Supplementary note: sequential substitutions in a nanobody modelled against a Flammeovirga nucleotidyltransferase

The target was a nucleotidyltransferase from Flammeovirga, and the sequence used may be a single domain of it. Enzymes of this class transfer nucleotide groups onto acceptor molecules. The binder was a nanobody of 117 residues. Every structure and every binding outcome in this note was computed, none was measured, and whether any of these designs really binds is unknown.

Target sequence: MDNFKELRWRERFQDLSKSFNKLEVALKRDHSDEIIRAGIIQFFEMTFELSWKTLKDYLESEGYEVKSPRATIQQAYQISVIKEGHQWIDALNKRNLMAHTYDEDLSLEAIHLIEKEYILLLRDLIKFFENEQ

Starting nanobody sequence: QVQLVESGGGLVQAGGSLRLSCAASGITFRLNIMAWYRQDPGKQRALVARIGLFGITKYDDSVKGRFTISRDNAKNTVHLQMNSLKPEDTAVYYCNAGELFGTLSYWGQGTQVTVSS

Predicted complex (target, then binder):
């Protein structure tokens, strides 16, 4: 176990936790407000990026070599760090595209997808890391 | 292989009703935005109605209050209930599926709706 890699994922996990809290707070606001929707999407993108990078750092501390977000998610699923590999890949594919829509109906669909599906993925991962501390 | 199969088109008198159906296979239906488009000769396909993953709908202004889009995720079907039909609703109607923010979309072969005066 590489002590530098252990410290790196634990430090990044603190940032992930802060970002996740901001996302949860933002999701409680009025989704009909365009500025609120933009904030939710931004916090989701930040939180999702921190989640897979923390996961990458964790896997490297456990001796795995992963070079991409997709490889990181696949390896994490293979060793049961995450349970819903297909949903994680779906989130990976959509994360960059949410901020580019000007269509209110599609923006609301994205917010519902974050609220009803993706937040659960992130929460489960955070619980996993809390137990590994 | 993706397949979208429309049904329910036909000839109807003005003021009448039709119900279009689209059966989908080869896609993860619940993760697709479903839509009905229409095409007039020589024109590009135009959105008639759209329904998102969580049921959020959008309608062309010309059909609001007359048409209702719905989806059944258990049966992988989308429907367009067309009421108070007018001659100007005459067109070929296409079922369309696409993932939220995806670049690929899939089309059915179309079904003719003809509204006589």
């Amino acid at each position: 176990m590489d002590n530098f890699k252990e410290l790196r994922w634990r430090e990044r996990f603190q940032d992930l936790s802060k970002s996740f809290n901001k996302l949860e707070v933002a999701l409680k606001r009025d989704h009909s407000d365009e500025i609120i929707r933009a904030g939710i999407i931004q916090f989701f993108e930040m939180t999702f990026e921190l989640s897979w990078k923390t996961l990458k750092d964790y896997l490297e501390s456990e001796g795995y070599e992963v070079k991409s977000p997709r490889a990181t998610i696949q390896q994490a699923y293979q060793i049961s760090v995450i349970k819903e590999g297909h949903q994680w890949i779906d989130a990976l594919n959509k994360r960059n595209l949410m901020a580019h829509t000007y269509d209110e109906d599609l923006s609301l669909e994205a917010i519902h997808l974050i609220e009803k599906e993706y937040i659960l993925l992130l929460r489960d991962l955070i619980k996993f890391f809390e137990n590994e501390q | 292989q993706v397949q979208l199969v429309e049904s329910g088109g036909g000839l109807v008198q003005a003021g009448g009703s039709l119900r279009l159906s689209c059966a989908a296979s080869g896609i993860t239906f619940r993760l697709n935005i479903m839509a009905w488009y229409r095409q007039d000769p020589g024109k590009q396909r135009a959105l008639v109605a759209r329904i998102g993953l969580f049921g959020i709908t959008k309608y062309d202004d010309s059909v609001k209050g007359r048409f209702t889009i719905s989806r059944d995720n258990a049966k992988n079907t989308v429907h367009l209930q067309m009421n108070s039909l007018k001659p100007e609703d005459t067109a070929v109607y296409y079922c369309n599926a696409g993932e939220l923010f995806g670049t690929l979309s899939y089309w059915g072969q179309g079904t003719q709706v003809t509204v006589s005066s």

Residues are numbered sequentially along each chain as shown, not by an antibody numbering scheme. The site on the target was largely helical, with T101 and D103 in loops. It combined a greasy surface (L97, M98, L106, L108, A110 and L113) with an acidic one (D103, D105, E109 and E117), and H112 and K116 lay within the same region.

In the starting model, three basic binder residues faced the acids. R30 in CDR1 formed a salt bridge with target E117, R50 in CDR2 formed salt bridges with D103 and D105 and lay against L106, and K58 in CDR2 paired with D103. Elsewhere in CDR2, the backbones of L53, F54 and I56 hydrogen-bonded to E109. The side chain of L53 rested on L113, that of F54 covered E109, H112, L113 and K116, and that of I56 met D105, L108 and E109. In CDR3, L100 touched L106 and E109, while F101 sat among L97, M98, T101 and A110. Each trial below was made from the running best at that point.

Trial 1 was the substitution R30Y in CDR1, which replaced the arginine that formed a salt bridge with target E117. The predicted binding verdict for R30Y was much worse, and the starting design was kept. The model gave no dependable placement for Y30, so its contacts could not be read. The likely reason is the loss of positive charge opposite E117, since tyrosine cannot form a salt bridge.

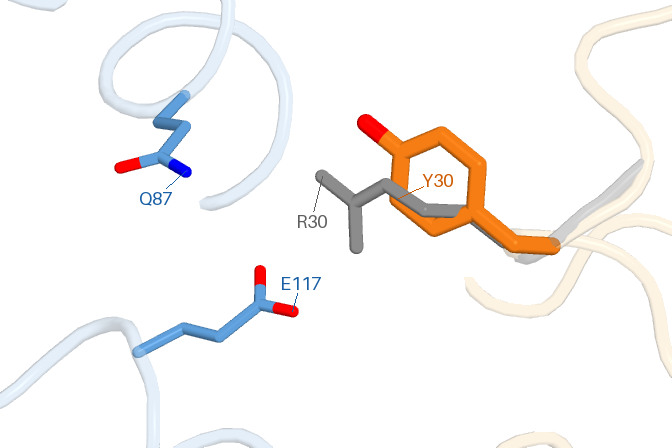
R30Y, with the variant laid onto the earlier design's pose: old side chain gray, new one orange, and target residues Q87 and E117 blue. Throughout, dashed lines are the polar contacts of just the one model drawn; the text counts only contacts that most of the models share.

Trial 2 was G55Y in CDR2. G55 had only a marginal contact with target E109. The substitution was predicted to leave binding to the target essentially unchanged, and it was not carried forward. Y55 made no more of E109 than the glycine had. The added aromatic ring apparently found no surface to rest on, which would explain the neutral result.

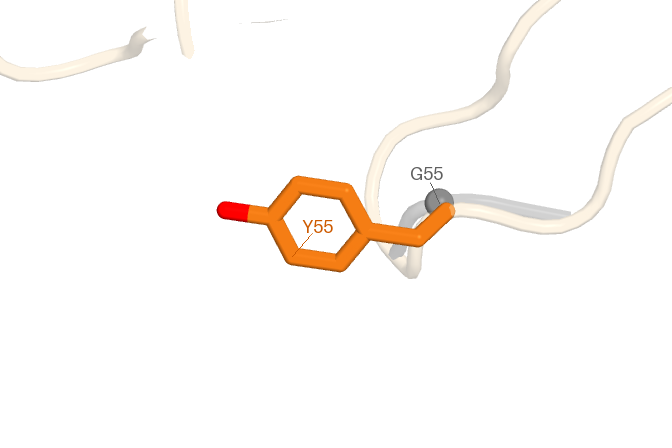
G55Y, with no target residue close enough to be drawn.

Trial 3 was L53P, also in CDR2. L53 had hydrogen-bonded to target E109 through its backbone and had rested its side chain on L113. Checked in silico, L53P looked like a plain upgrade, and it became the running best. The local contacts did not explain this, because P53 lost both interactions and kept only a slight touch on E109. In CDR3, F101 gained contact with K94 and L106, while L100 lost L106. Proline restricts a loop's flexibility, which may have helped, but that is only an inference.

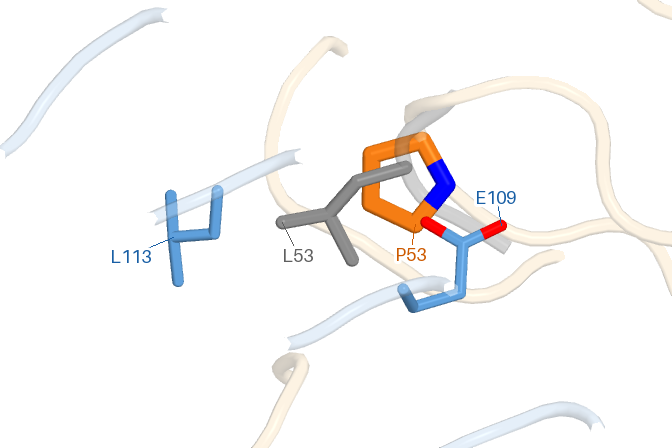
L53P, drawn with target residues E109 and L113.

Trial 4 was F101L in CDR3. In the running best, F101 lay against target residues K94, L97, M98, T101, L106 and A110. The predicted verdict was steady, and F101 was retained. L101 kept K94, L97, M98 and A110 but no longer reached T101 or L106. Elsewhere, P53 gained packing on E109 and E99 gained contact with K94. A smaller side chain that was still hydrophobic apparently satisfied most of this greasy patch.

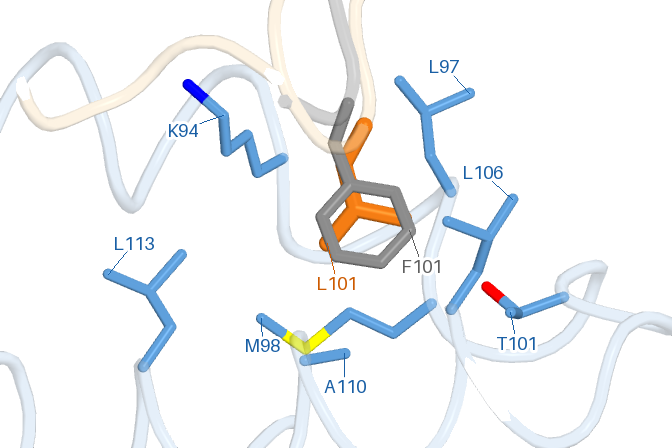
F101L, drawn with target residues K94, L97, M98, T101, L106, A110 and L113.

Trial 5 was F54Y in CDR2. F54 covered target residues E109, H112, L113 and K116, and its backbone hydrogen-bonded to E109. The substitution was predicted to help binding to the target, a plain gain, and F54Y joined L53P in the running best. Y54 kept every earlier contact and added a hydrogen bond to E117. The model also showed new backbone hydrogen bonds from G55 to E109 and from L100 to K94, along with packing of K58 on D105. The likely benefit was a polar group added to a ring that already fitted.

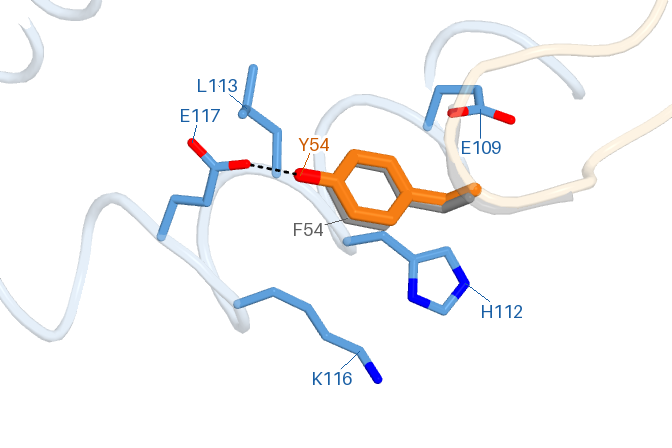
F54Y, drawn with target residues E109, H112, L113, K116 and E117.

Trial 6 combined four CDR2 substitutions: R50E, G52A, Y54S and I56L. R50 held D103 and D105 through salt bridges and touched L106, and G52 only grazed E109. Y54 made the contacts just described, and I56 met D105, L108, E109 and H112 with a backbone hydrogen bond to E109. In silico, the combination looked like a severe downgrade, and the running best stood. None of the four new residues could be placed with confidence. Reversing the charge at position 50, opposite two aspartates, is a plausible contributor, but the trial could not separate it from the other three changes.

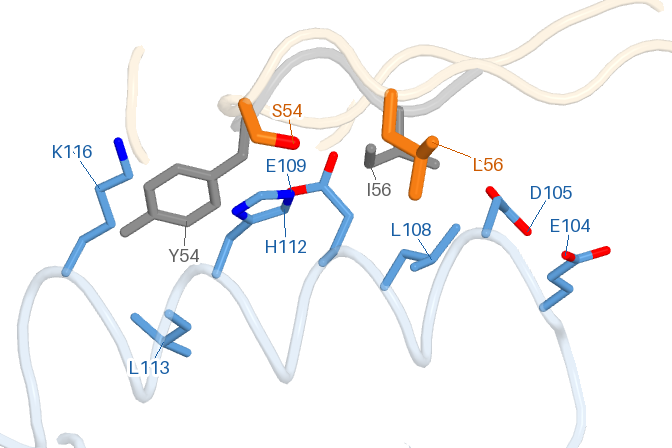
Y54S and I56L, with the variant laid onto the earlier design's pose and target residues E104, D105, L108, E109, H112, L113 and K116 drawn.

Trial 7 was L100F in CDR3. L100 lay against target E109 and made a backbone hydrogen bond to K94. The predicted verdict was worse, by a plain margin, and L100 was kept. F100 still packed on E109 and reached L113, but the hydrogen bond to K94 was gone. The larger ring, beside an unchanged F101, may have been difficult to accommodate without disturbing the loop.

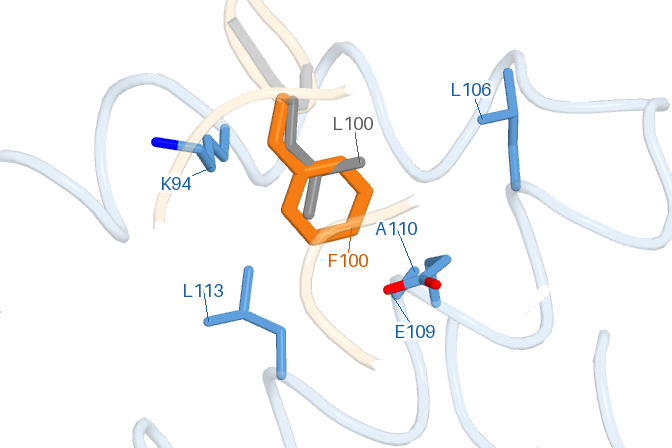
L100F, drawn with target residues K94, L106, E109, A110 and L113.

Trial 8 was F101Y, at the CDR3 position that filled the patch formed by target residues K94, L97, M98, T101, L106 and A110. The substitution was predicted to hurt binding badly, and F101 remained. Y101 kept all six contacts, and its side chain even gained a hydrogen bond to the backbone of L106. Other contacts fell away, however: R50 with L106, the backbone hydrogen bond from G55 to E109, and the salt bridge between K58 and D103. A plausible reading is that the added polar group suited this mostly greasy patch poorly.

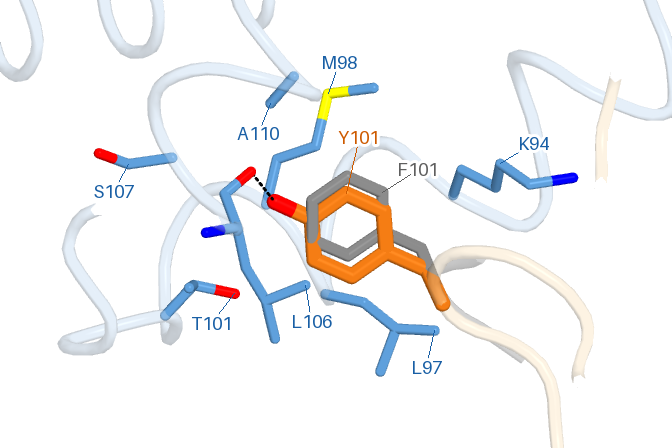
F101Y, drawn with target residues K94, L97, M98, T101, L106, S107 and A110.

Trial 9 joined Y54P, G55D, E99I and F101Y. Y54 was the aromatic residue over E109, H112, L113 and K116 with a hydrogen bond to E117. G55 offered a backbone hydrogen bond to E109, E99 just met K94, and F101 occupied the greasy patch. Checked in silico, the set looked like a large downgrade, and nothing was carried forward. The model was unsure where any of the four new side chains belonged. F101Y alone had already been predicted far worse in this same background, so the shares of the other three remain unknown.

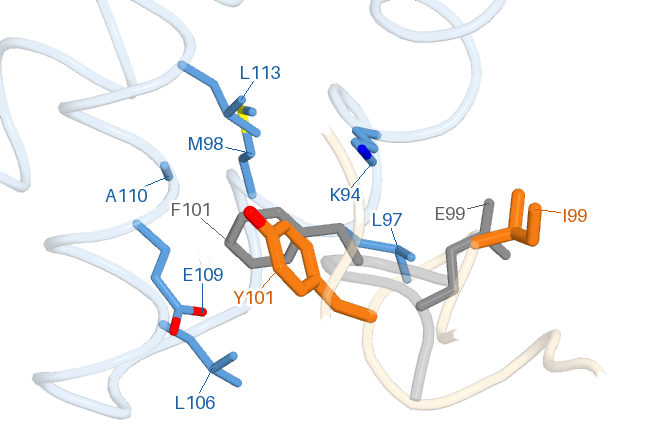
F101Y and E99I, drawn with target residues K94, L97, M98, L106, E109, A110 and L113.

Trial 10 was R50S in CDR2, which replaced the arginine bridging to target D103 and D105 and touching L106. The predicted verdict was much worse, and R50 stayed. S50 had no reliably modelled contacts. Serine is short and uncharged, so the loss of both salt bridges is the likely cause.

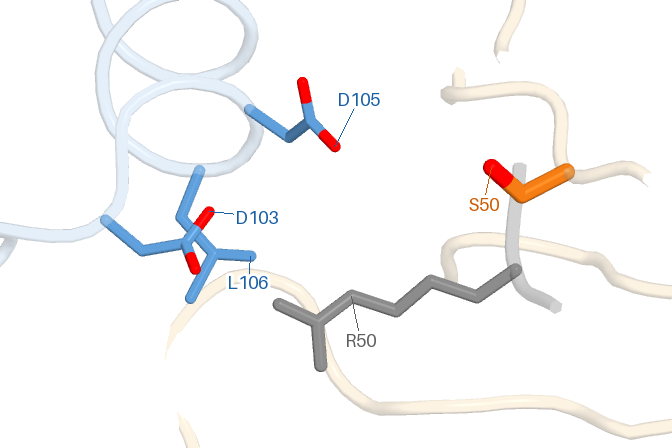
R50S, drawn with target residues D103, D105 and L106.

Trial 11 was G52H in CDR2, where the glycine came only marginally near target E109. Binding to the target was predicted to suffer heavily, and G52 was retained. No trustworthy position emerged for H52. Because the glycine contributed so little contact, the likelier problem was the bulk of the new side chain.

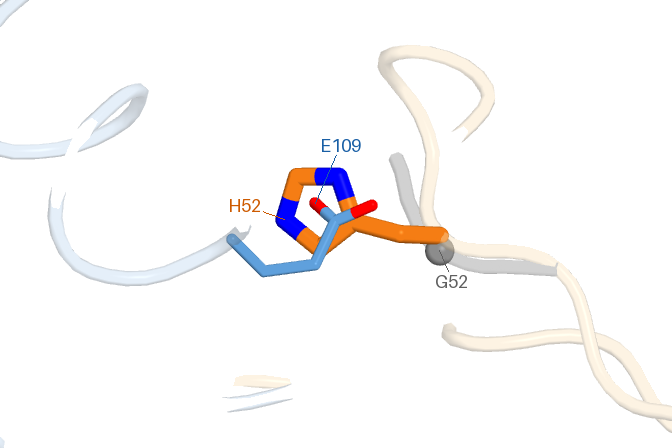
G52H, with the variant laid onto the earlier design's pose and target residue E109 drawn.

Trial 12 was P53Y, at the CDR2 position where proline had replaced leucine and made slight contact with target E109. In silico it looked like a large downgrade, and P53 was kept. The pose of Y53 was too uncertain to interpret. Tyrosine is bulkier than either proline or leucine, so size may have been the obstacle.

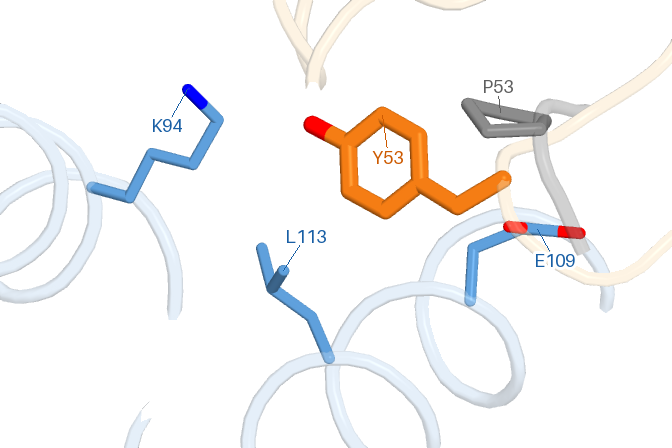
P53Y, drawn with target residues K94, E109 and L113.

Trial 13 combined R50N, P53Y, T57H and F101L. R50 supplied the salt bridges to D103 and D105, P53 touched E109 lightly, T57 had a marginal contact with D105, and F101 filled the greasy patch. The predicted verdict was much worse, and the running best was unchanged. Contacts at all four positions were unresolved. P53Y had been far worse by itself in the same background, so the result says little about the other three.

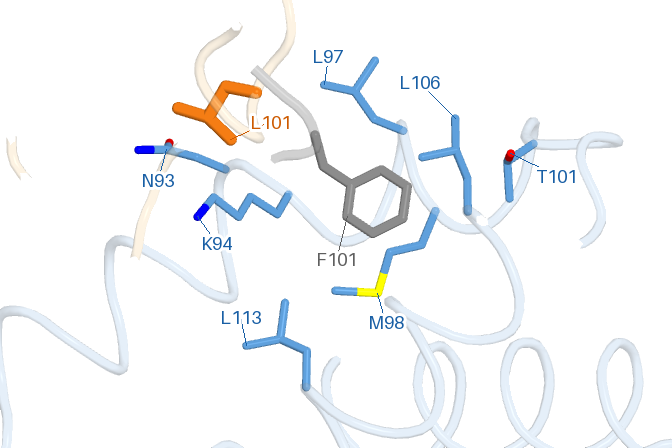
F101L, with the variant laid onto the earlier design's pose and target residues N93, K94, L97, M98, T101, L106 and L113 drawn.

Trial 14 combined R50K, Y54A, I56E and F101Y. The residues replaced were the arginine paired with D103 and D105, the tyrosine over E109, H112, L113 and K116, the isoleucine beside D105, L108, E109 and H112, and the phenylalanine in the greasy patch. The combination was predicted to hurt binding severely, and none of it was adopted. Again, no new residue had a settled placement. I56E would have put negative charge near D105 and E109, but F101Y had already been far worse alone, and the individual effects could not be separated.

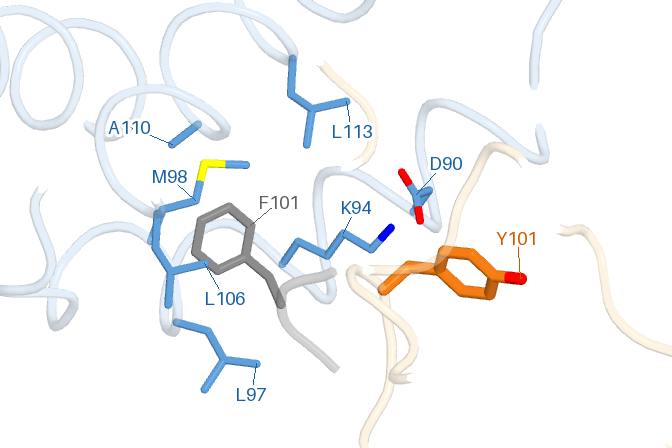
F101Y, with the variant laid onto the earlier design's pose and target residues D90, K94, L97, M98, L106, A110 and L113 drawn.

Trial 15 combined L31K in CDR1 with L100F, F101L and T103P in CDR3. L31 and T103 had no steady contact with the target. L100 packed on E109 with a backbone hydrogen bond to K94, and F101 lay against K94, L97, M98, T101, L106 and A110. Checked in silico, the set looked like a plain upgrade, and all four substitutions entered the running best. F100 kept the backbone hydrogen bond to K94 and covered L106, E109, A110 and L113, while L101 retained K94, L97 and M98. P53 also packed on E109. The larger side chain at 100 may have been accommodated because 101 had become smaller. K31 and P103 still made no steady contact, and their contributions were not isolated.

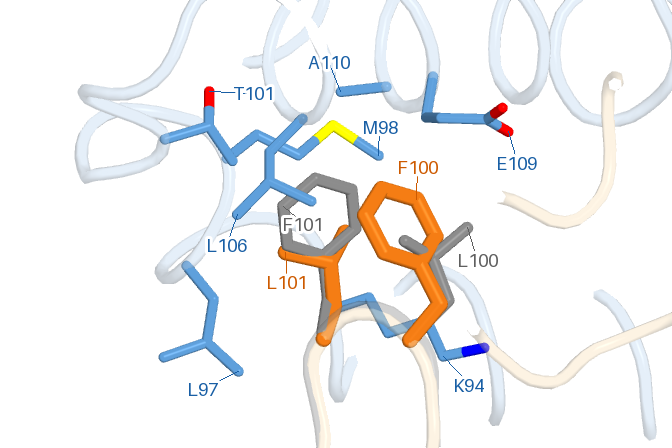
F101L and L100F, drawn with target residues K94, L97, M98, T101, L106, E109 and A110.

Trial 16 was I56V in CDR2. I56 touched target residues D105, L108, E109 and H112 and made a backbone hydrogen bond to E109. The predicted verdict was steady, and I56 was kept. V56 preserved everything except the contact with H112. Valine is slightly smaller but equally greasy, which fits the small effect.

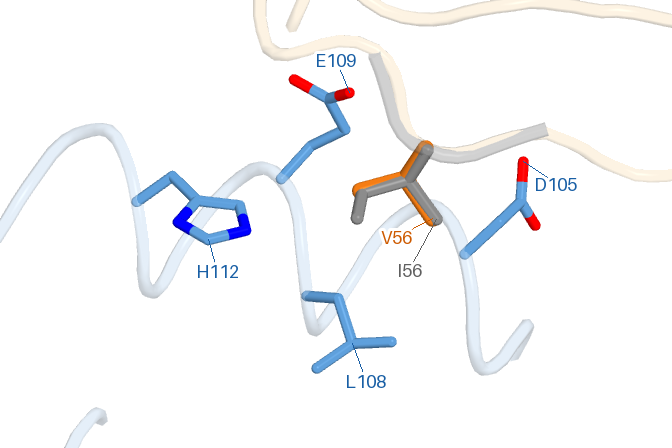
I56V, drawn with target residues D105, L108, E109 and H112.

Trial 17 was L101N in CDR3, where the leucine packed on target residues K94, L97 and M98. The substitution was predicted to hurt binding badly, and L101 stayed. The side chain of N101 hydrogen-bonded to the backbone of K94 and touched K94, R95 and L97, but contact with M98 was lost. I33 gained L106, and F100 exchanged its backbone hydrogen bond to K94 for one to target H100, which it also packed against. A polar side chain probably could not replace the hydrophobic contact at this position.

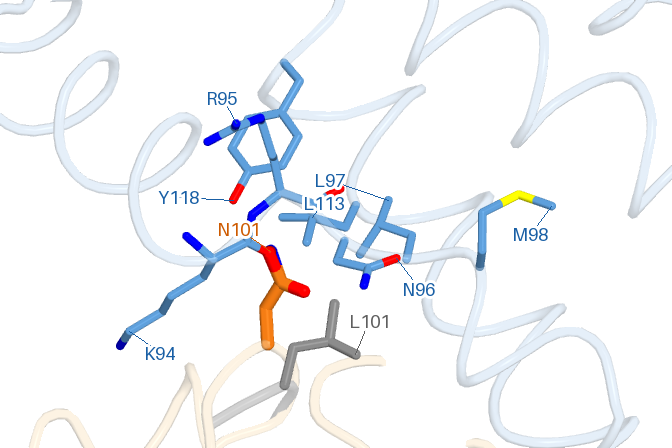
L101N, drawn with target residues K94, R95, N96, L97, M98, L113 and Y118.

Trial 18 was R50K in CDR2, at the arginine that bridged target D103 and D105 and lay on L106. In silico it looked like a plain downgrade, and R50 was retained. K50 kept the salt bridge with D105 but lost D103 and L106. The salt bridge between K58 and D103 and the backbone hydrogen bond from F100 to K94 also disappeared. Positive charge alone was apparently not enough here, and arginine's larger side chain may account for the difference.

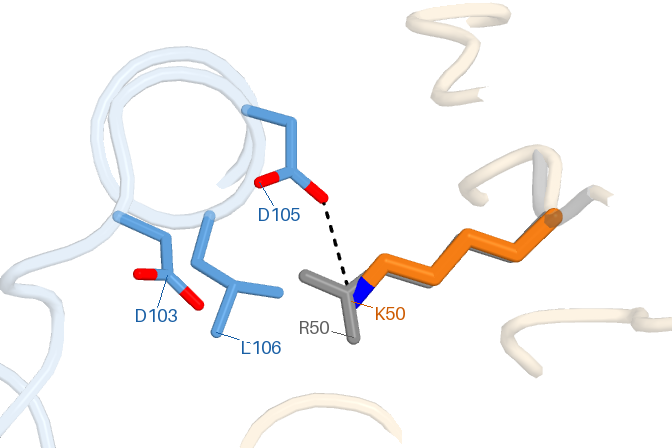
R50K, drawn with target residues D103, D105 and L106.

The overall best was therefore the design from trial 15, which carried L31K, L53P, F54Y, L100F, F101L and T103P. It was predicted to bind far better than the starting design, and its interface was modelled with confidence.

Final nanobody sequence: QVQLVESGGGLVQAGGSLRLSCAASGITFRKNIMAWYRQDPGKQRALVARIGPYGITKYDDSVKGRFTISRDNAKNTVHLQMNSLKPEDTAVYYCNAGEFLGPLSYWGQGTQVTVSS

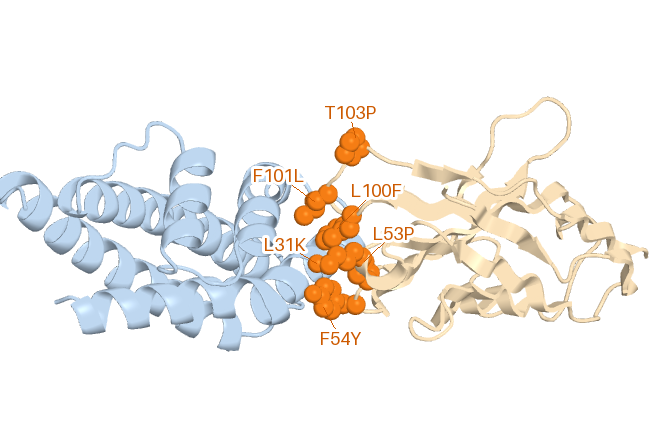
The whole final complex, with the target pale blue, the binder pale orange, and the side chains that differ from the start shown as orange spheres.

Taken together, the predictions favor a binder that answers the target's acids with positive charge and its greasy helical surface with hydrophobic side chains. Position 50 carried much of the interface and favored arginine for D103 and D105: lysine was worse, serine far worse, and glutamate and asparagine appeared only in failing combinations. Arginine at 30, opposite E117, was favored over tyrosine, and K58 supplied further charge near D103 and D105.

Position 54 favored an aromatic residue over E109, H112, L113 and K116, with tyrosine predicted better than phenylalanine. Serine, proline and alanine there were tried only alongside other changes. Position 56 favored a mid-sized greasy residue, with isoleucine and valine nearly equivalent. Proline was preferred at 53, where tyrosine was far worse. Histidine at 52 was strongly disfavored, whereas tyrosine at 55 was tolerated without benefit.

In CDR3, position 101 needed a purely hydrophobic side chain against K94, L97 and M98. Leucine matched phenylalanine there, while tyrosine and asparagine were far worse despite gaining hydrogen bonds. Phenylalanine at 100 was unfavorable beside F101 but part of a favorable set beside L101, so the two positions are best chosen together, with the caveat that L31K and T103P changed in the same trial. What the predictions advise against is weakening the charge at 30 or 50, adding bulk at 52, and placing polar groups at 101.